Editing a nanobody against an ABC transporter substrate-binding protein

The target is an ABC transporter substrate-binding protein from Inhella sp., possibly just one domain of it: MKTSILRHPSLAALLLALGLGSAQAQNAWIVGQSAPLTGSNAAFGQDIRDGALAYFKSVNAQGGVAGAPIELVTLDDQNQRETAGENTTKLLQTRGLVALFGYASATLSLDAMPQAEKAGVLFFAPFS

The starting binder is a nanobody of 112 residues: EVQLVESGGGLVQAGGSLRLSCVASGITVEDHFMAWYRQPPGNERDWVATIGLVGTNYADSVKGRFTVSRDNAKNTLYLQMNSLEPEDTATYYCWDVNTDIWGQGTLVTVSS

Structure prediction before any mutation:
């Protein structure tokens, strides 16, 4: 018959209180997107963003990935190739970015894909 | 027009605390991906912390000591800085990533 030292809740609570001190929110997995949120094709770009948000919300409600949430960052490119390229540069410099996702067209992806390849960042699901 | 105005900087002793504020206009902070950066004297601007729609991210040098948060009713982003060290001396900037607008900065000086 075993009596465990861990059967005393006050000892377990004391060990937790004496642990590493402050709890820190886990860093999120950042997924970057450039899409037309204003200007021409804005309805389509907003739909792509909202679909991705709904999916990530579902994943996050189940505990995210490895205990950390997925964070979507969508920058407005106004359906302009040059702006999508500039947005991609900014996204790739963002700390914690793990992937690029769901660019609205092959044209908007033309400047983004070479940048992602050079940075070693996965580029998912461009709409073409 | 989008504007970000930082405040709350000042002189503080090592081990002390400060809370910085970034009051926004022209955007809704709840809907934006926003960050704190700092520029130590004579150095480049360094990332400190980020707050998004669902989560927060911190640089290793501040993790456990700094907390980013926002008050949506006041449209204000906060940086709570605890256990300050002389190496935390810098001008602190608020950045709205969605609009690429920066504030003018607030100076924090941590004395030993």
């Amino acid at each position: 018959m075993k009596t465990s030292i861990l059967r005393h809740p006050s000892l377990a609570a004391l060990l937790l209180a004496l642990g590493l001190g402050s709890a820190q929110a886990q860093n999120a997995w950042i997924v970057g997107q450039s899409a037309p949120l204003t200007g021409s094709n804005a309805a389509f770009g907003q739909d792509i963003r909202d679909g991705a948000l709904a999916y990530f919300k579902s994943v996050n409600a189940q505990g995210g990935v490895a205990g950390a949430p997925i964070e979507l960052v969508t920058l407005d490119d106004q359906n302009q190739r040059e702006t999508a390229g500039e947005n991609t540069t900014k996204l790739l410099q963002t700390r914690g970015l793990v992937a690029l996702f769901g660019y609205a067209s092959a044209t908007l992806s033309l400047d983004a894909m070479p940048q992602a390849e050079k940075a070693g960042v996965l580029f998912f699901a461009p709409f073409s | 027009e989008v504007q970000l105005v930082e405040s709350g900087g000042g002189l503080v002793q090592a081990g002390g605390s400060l809370r910085l504020s970034c009051v926004a206009s022209g955007i809704t902070v709840e809907d934006h991906f926003m960050a704190w950066y700092r520029q130590p004297p004579g150095n480049e601007r360094d990332w400190v912390a980020t707050i998004g729609l669902v989560g927060t991210n911190y640089a290793d040098s501040v993790k456990g000591r700094f907390t980013v948060s926002r008050d949506n009713a006041k449209n204000t982003l906060y940086l709570q800085m605890n256990s300050l060290e002389p190496e935390d001396t810098a001008t602190y900037y608020c950045w709205d990533v969605n609009t690429d607008i920066w504030g003018q900065g607030t100076l924090v000086t941590v004395s030993s």

The site includes the target's strand residues Ile30, Glu71, Val73 and Leu75, its helical Lys90, and its loop residues Gln24, Asn27, Ala28, Thr94 and Arg95. The nanobody meets it with its three binding loops, CDR1 to CDR3, and with framework Trp47, which lies against the target's Arg95. Numbering is sequential along each chain, with no antibody scheme. All structures and effects on binding here come from a prediction model, not from experiments. Each step edits the parent, the best design so far.

What does V54Y/T56H/N57W do in CDR2? The variant scores below the parent. Tyr54 adds contact with the target's Pro69, and His56 gains a backbone hydrogen bond to its Asn27. Trp57 reaches the target's Ile30 but gives up Asn57's hydrogen bond to the Ala28 backbone. The nanobody shifts, its Tyr58 losing a bond to Asn27 and its Asp100 no longer resting against the target's Lys90. The added bulk may cost more than it brings.

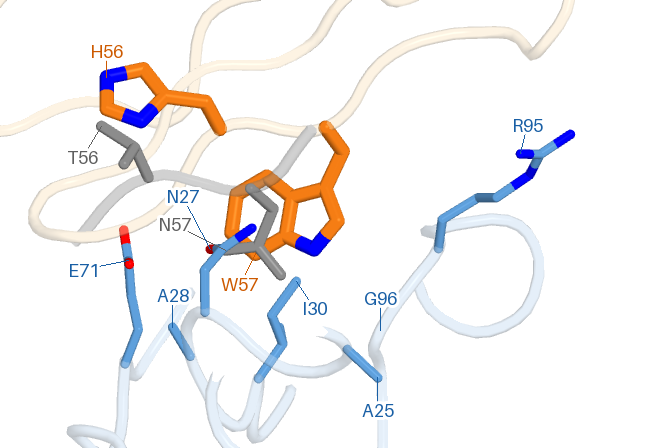
N57W and T56H near the target's Asn27, Ala28 and Ile30, with old side chains gray, new ones orange and target residues blue. In every panel, a dashed line is a polar contact in that particular model; the description keeps to bonds found in a majority of the models.

How does F33T/Y58M fare? It scores about level with the parent, which stays. In CDR1, Phe33 covers the target's Ile30, Glu71, Val73 and Thr94, while the smaller Thr33 keeps only Val73. In CDR2, Met58 loses contact with the target's Gln24 but retains the backbone bond to Asn27. Neither aromatic ring appears essential.

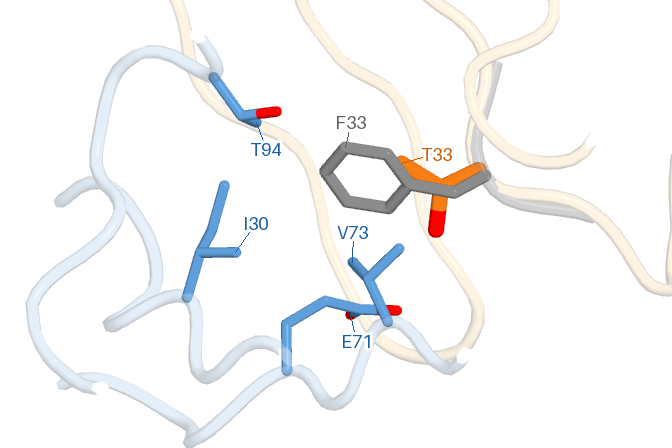
F33T beside the target's Ile30, Glu71, Val73 and Thr94.

What follows from N57L/N98L? The variant is far less likely to bind, by the model, which cannot place it reliably. Leucine lacks the polar amide of Asn57, the residue that bonds to the target's Ala28 backbone, and that may matter. Asn98 in CDR3 only grazes the target's Thr74 and Leu75, but its edit could also contribute.

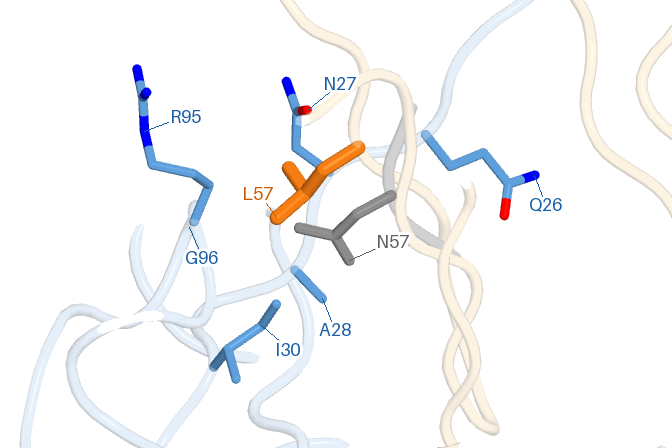
N57L near the target's Asn27, Ala28 and Ile30.

How does G52D/G55P/W95Y compare? It is far inferior by the score, and its position on the target is uncertain. Asp52 would bring negative charge near the target's Glu71. Proline has no backbone NH and could disrupt the bond that Gly55 makes to that glutamate. Tyr95 replaces a CDR3 tryptophan lying against the target's Lys90. Any of these could be responsible.

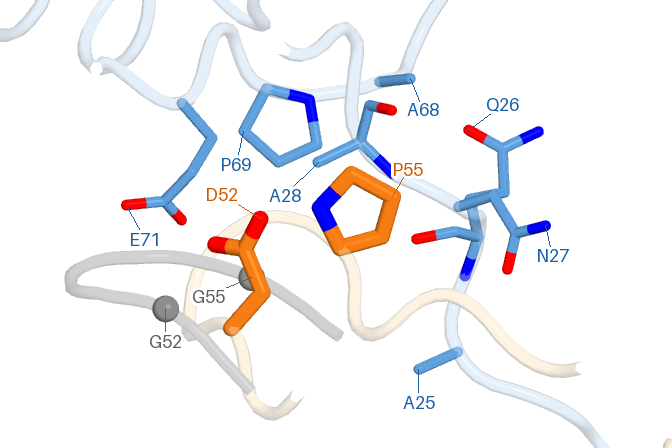
G55P and G52D, overlaid on the parent's pose, near the target's Ala28, Pro69 and Glu71.

What comes of G52L/N57D/Y58V? A much weaker binder is expected, with no dependable placement. Leu52 may crowd CDR2 where glycine just brushes the target's Glu71. Asp57 resembles asparagine in size, but its carboxylate cannot donate a hydrogen bond to the target's Ala28 backbone. Val58 removes the ring that meets its Gln24.

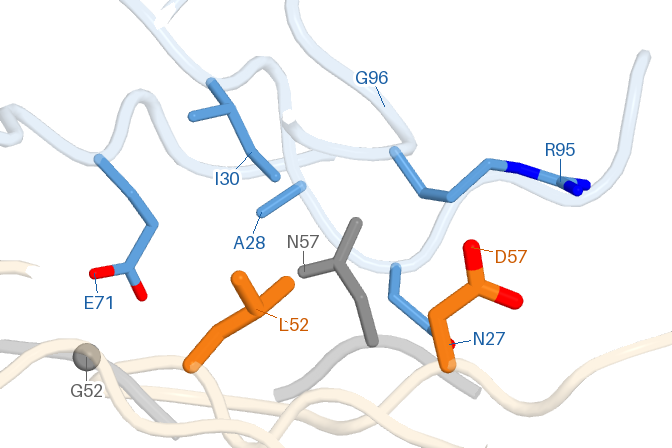
N57D and G52L near the target's Asn27, Ala28 and Glu71.

Where does F33L/L53P/G55S rank? It scores above the parent and replaces it. Ser55 keeps the backbone bond to the target's Glu71 and adds a side-chain bond, a natural pairing of hydroxyl and carboxylate. Leu33 retains the target's hydrophobic Ile30 and Val73 while releasing Glu71 and Thr94. Pro53 loses its backbone bond to Glu71, and the binder's Trp95 comes away from the target's Lys90. The serine is a plausible source of the gain, though it is not tested alone.

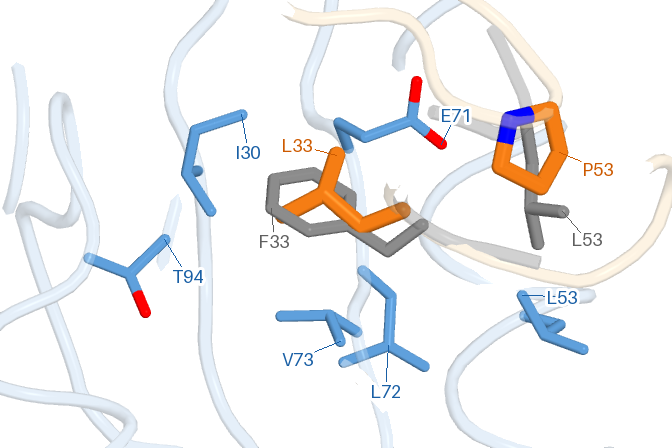
F33L and L53P beside the target's Ile30, Glu71 and Val73.

What is the effect of V54E/S55H/T99Q? The score is essentially unchanged, and the parent stays. Glu54 keeps its backbone bond to the target's Glu71 but sets like charges close together. His55 trades serine's side-chain bond for contact with the target's Ala28, Pro69 and Glu71, while Gln99 in CDR3 makes no lasting contact. Framework Tyr37 and Trp47 gain bonds to the target's Arg95 backbone, as the binder's Leu33 and Asn57 lose some packing. Gains and losses seem to cancel.

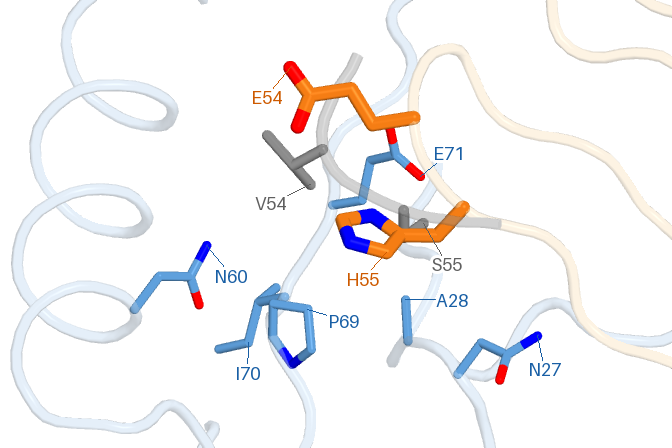
S55H and V54E near the target's Ala28, Pro69 and Glu71.

How does L33Y/D100L turn out? It scores far below the parent, and the model finds no convincing arrangement. Tyr33 would put a large ring with a polar tip by the target's Ile30 and Val73. Leu100 removes the CDR3 charge that forms a salt bridge with the target's Lys90 in the starting design. Since phenylalanine fits at 33, size alone is an unlikely explanation.

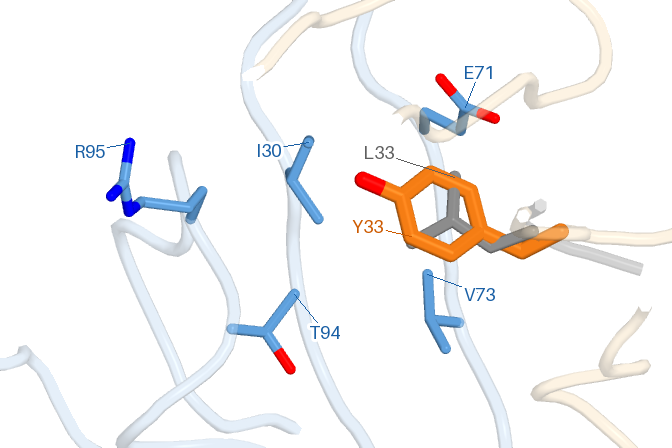
L33Y beside the target's Ile30, Glu71, Val73 and Thr94.

What happens with N57S/N98K? The variant is more likely to bind, by the model, and becomes the parent. Ser57 packs less against the target's Ala28 but preserves the bond to its backbone and the contact with Asn27, so a small polar group appears sufficient. Lys98 settles against the target's Leu75, which asparagine only skims, perhaps using the hydrocarbon stretch of its longer side chain. The credit cannot be divided.

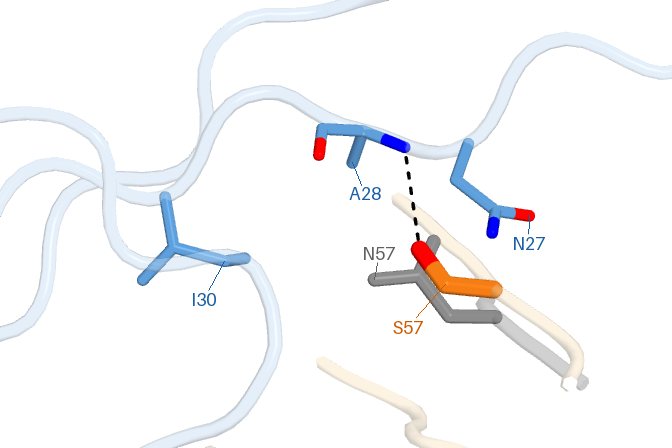
N57S beside the target's Asn27, Ala28 and Ile30.

How does T28D/P53G/V97L perform? It is superior by the score, and all three edits carry forward. Gly53 restores the backbone bond to the target's Glu71 that proline lacks. In CDR3, Leu97 rests against the target's Val73 and Lys90, which the shorter valine hardly reaches, and the binder's Leu33 picks up the target's Thr94. Neither threonine nor aspartate at CDR1 position 28 makes steady contact, so the contacts suggest no role for that edit.

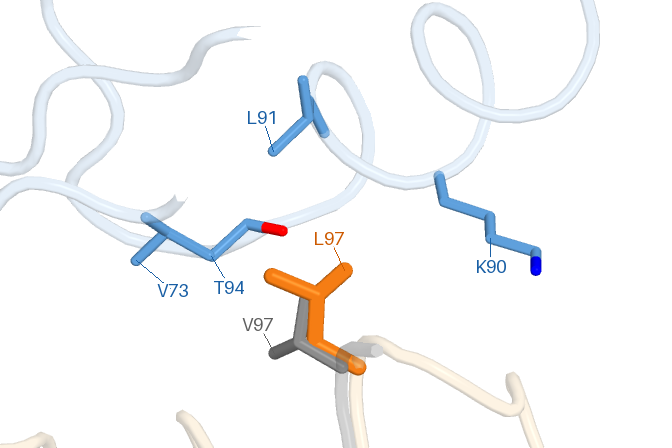
V97L among the target's Val73, Lys90, Leu91 and Thr94.

What does G53L/S55K/L97F bring? The model rates it much less likely to bind and cannot settle on a placement. Lys55 might seem a match for the target's Glu71, but it replaces a short hydroxyl already bonded there. Phe97 may be too bulky between the target's Val73 and Lys90. Leu53 is a less obvious suspect, since it bonds to Glu71 in the starting design.

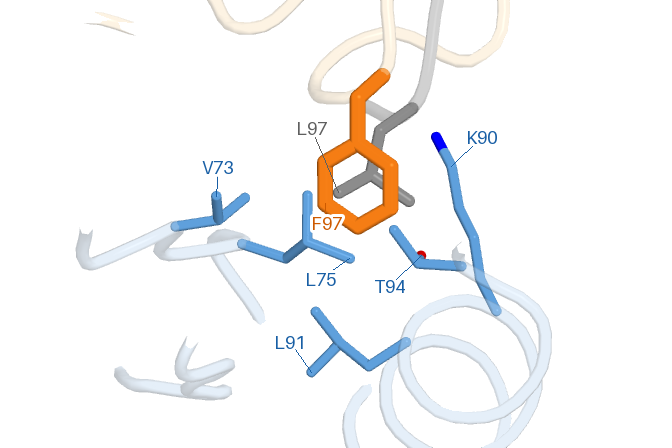
L97F beside the target's Val73, Leu75 and Lys90.

Where does V54I/L97V land? It falls far below the parent in score. Ile54 keeps both the backbone bond and the packing that valine has with the target's Glu71. Val97, however, loses the target's Val73 and only brushes its Lys90 and Thr94, and the binder's Leu33 also loses Thr94. This points to leucine's extra reach at 97, though the isoleucine cannot be cleared.

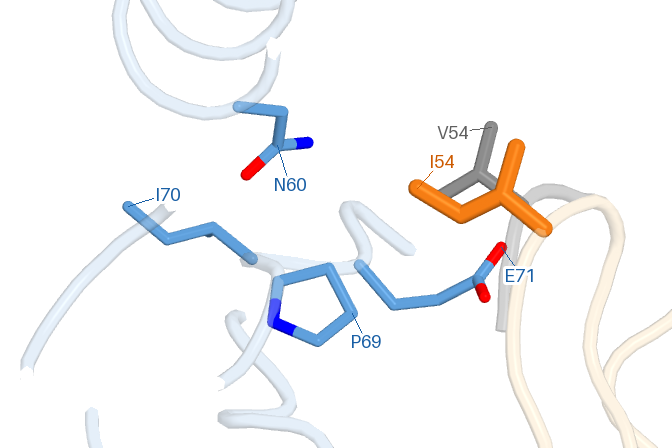
V54I near the target's Pro69, Ile70 and Glu71.

What results from G52T/S57Y/Y58L? The variant is expected to be a far weaker binder. Thr52 and Tyr57 both make new hydrogen bonds to the target's Glu71, and Tyr57 spreads over its Asn27, Ala28 and Ile30. Yet the binder's Val54 and Ser55 lose their backbone bonds to Glu71, positions 57 and 58 lose their bonds to Ala28 and Asn27, and its Lys98 leaves the target's Leu75. The new side-chain contacts appear to be poor substitutes for that network.

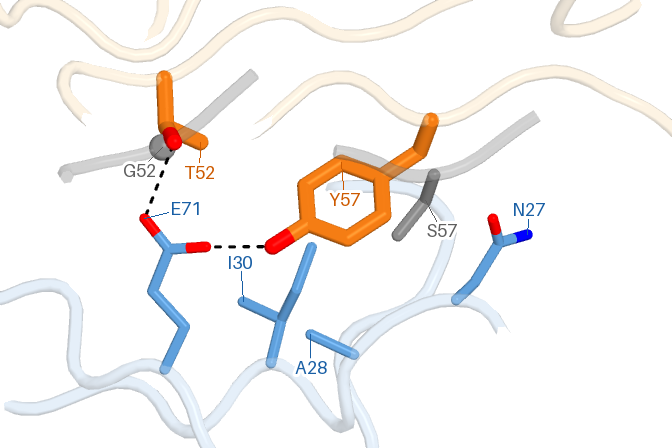
S57Y and G52T beside the target's Asn27, Ala28, Ile30 and Glu71.

How does G52E/G53L/L97F do? It is greatly inferior by the score, with no trustworthy pose. Glu52 would approach the like charge of the target's Glu71, and losing two neighboring glycines could stiffen the loop that bonds to it. Phe97 again replaces the leucine fitted against the target's Val73 and Lys90.

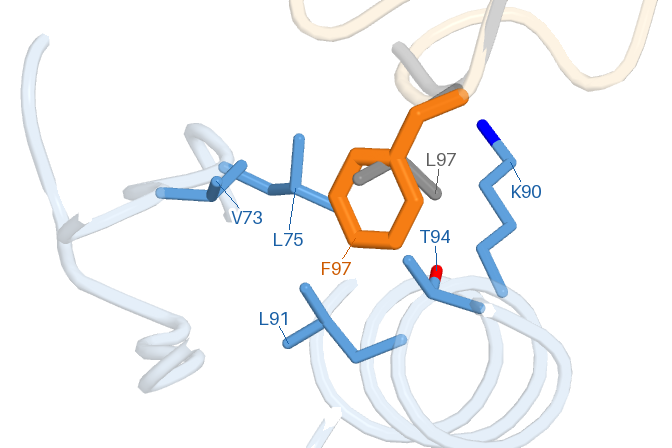
L97F, superimposed on the parent's pose, near the target's Val73, Lys90 and Thr94.

What about S57Q/Y58H/L97E? Binding is far less likely, by the model, and the placement is unresolved. Glu97 could in principle pair with the target's Lys90, but it would put charge beside the hydrophobic Val73. Gln57 is polar yet perhaps too long to reproduce serine's bond to the target's Ala28, while His58 alters the residue whose backbone holds Asn27.

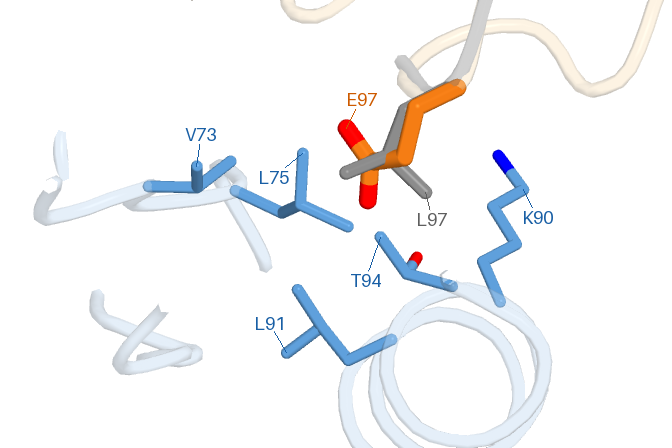
L97E, laid over the parent's pose, near the target's Val73, Leu75 and Lys90.

How does L33V/W95T measure up? It scores well below the parent, a large drop that leaves no reliable pose. Val33 may lose some of leucine's reach to the target's Ile30, Val73 and Thr94, although the similarly sized threonine is tolerated in an earlier step. Trp95 now only skirts the target's Thr94, so its contacts explain little. Its ring may instead support the nanobody's own structure.

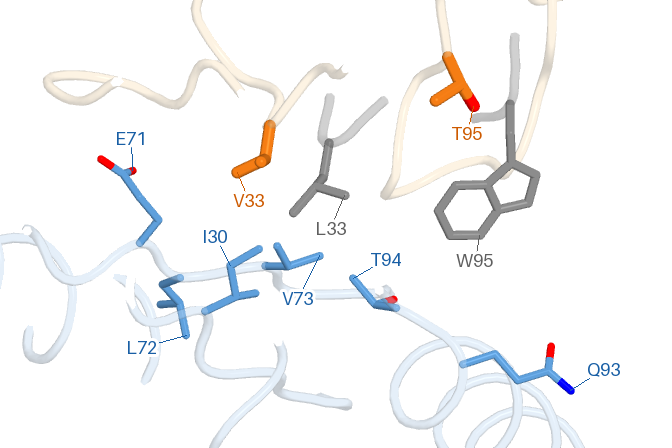
L33V and W95T near the target's Ile30, Val73 and Thr94.

What is the outcome of G52P/S55Y/L97F? A much weaker binder is predicted, and the model cannot position it with confidence. Pro52 would constrain the CDR2 backbone, and Tyr55 moves the hydroxyl far from where serine offers it to the target's Glu71. Phe97 may again crowd the target's Val73 and Lys90, but its companion edits prevent a separate verdict.

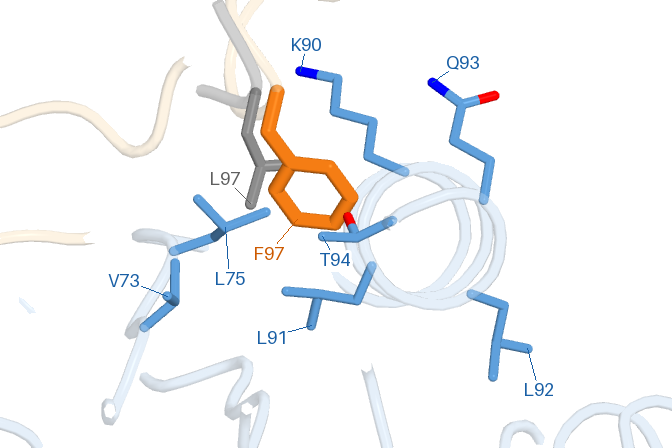
L97F, placed on the parent's pose, beside the target's Val73, Lys90 and Leu91.

What does D28T/V54S/K98N change? The variant is far inferior by the score, its location on the target unclear. Ser54 removes the valine side chain that lies against the target's Glu71. Asn98 shortens a lysine that touches the target's Leu75 and makes a backbone bond to its Lys90. Thr28 and Asn98 both occur in earlier, well-placed parents, which casts some suspicion on the serine without isolating it.

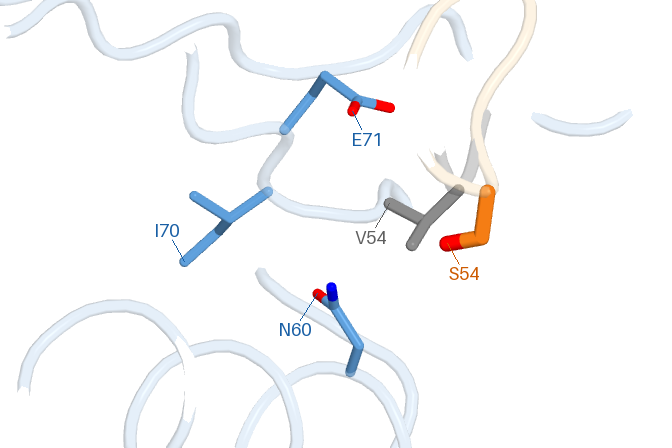
V54S, overlaid on the parent's pose, near the target's Asn60, Ile70 and Glu71.

The best design overall comes from the tenth step and differs from the start by T28D/F33L/L53G/G55S/N57S/V97L/N98K. It scores far above the starting nanobody, and its predicted interface is confident: EVQLVESGGGLVQAGGSLRLSCVASGIDVEDHLMAWYRQPPGNERDWVATIGGVSTSYADSVKGRFTVSRDNAKNTLYLQMNSLEPEDTATYYCWDLKTDIWGQGTLVTVSS

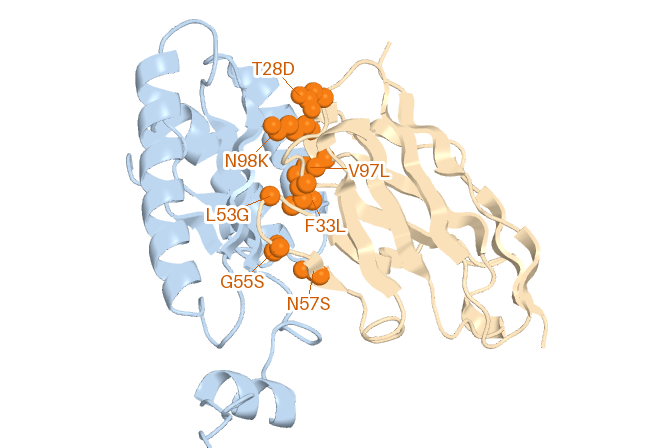
The whole final complex, with the target pale blue, the binder pale orange and the side chains that differ from the start as orange spheres.

The predictions favor a CDR2 that holds the target's Glu71 through the backbones of Gly53, Val54 and Ser55, helped by the serine hydroxyl. They favor a small hydrogen-bond donor at binder position 57 for the target's Ala28 backbone, with the backbone of position 58 bonded to its Asn27. Medium hydrophobic side chains suit the neighboring surface: the binder's Leu33 against Ile30, Val73 and Thr94, and its Leu97 against Val73 and Lys90. The binder's Lys98 reaches the target's Leu75 and Lys90, its Asp100 adjoins that lysine, and its Trp47 covers the target's Arg95.

The predictions weigh against replacing the binder's Gly52 or Trp95, putting a large, hydrophobic or acidic residue at 57, and exchanging Leu97 for a shorter, aromatic or acidic one. Because every step combines edits, these preferences are inferences. Across them, the model tends to favor keeping the backbone hydrogen bonds and fitting modest side chains around them over adding bulk.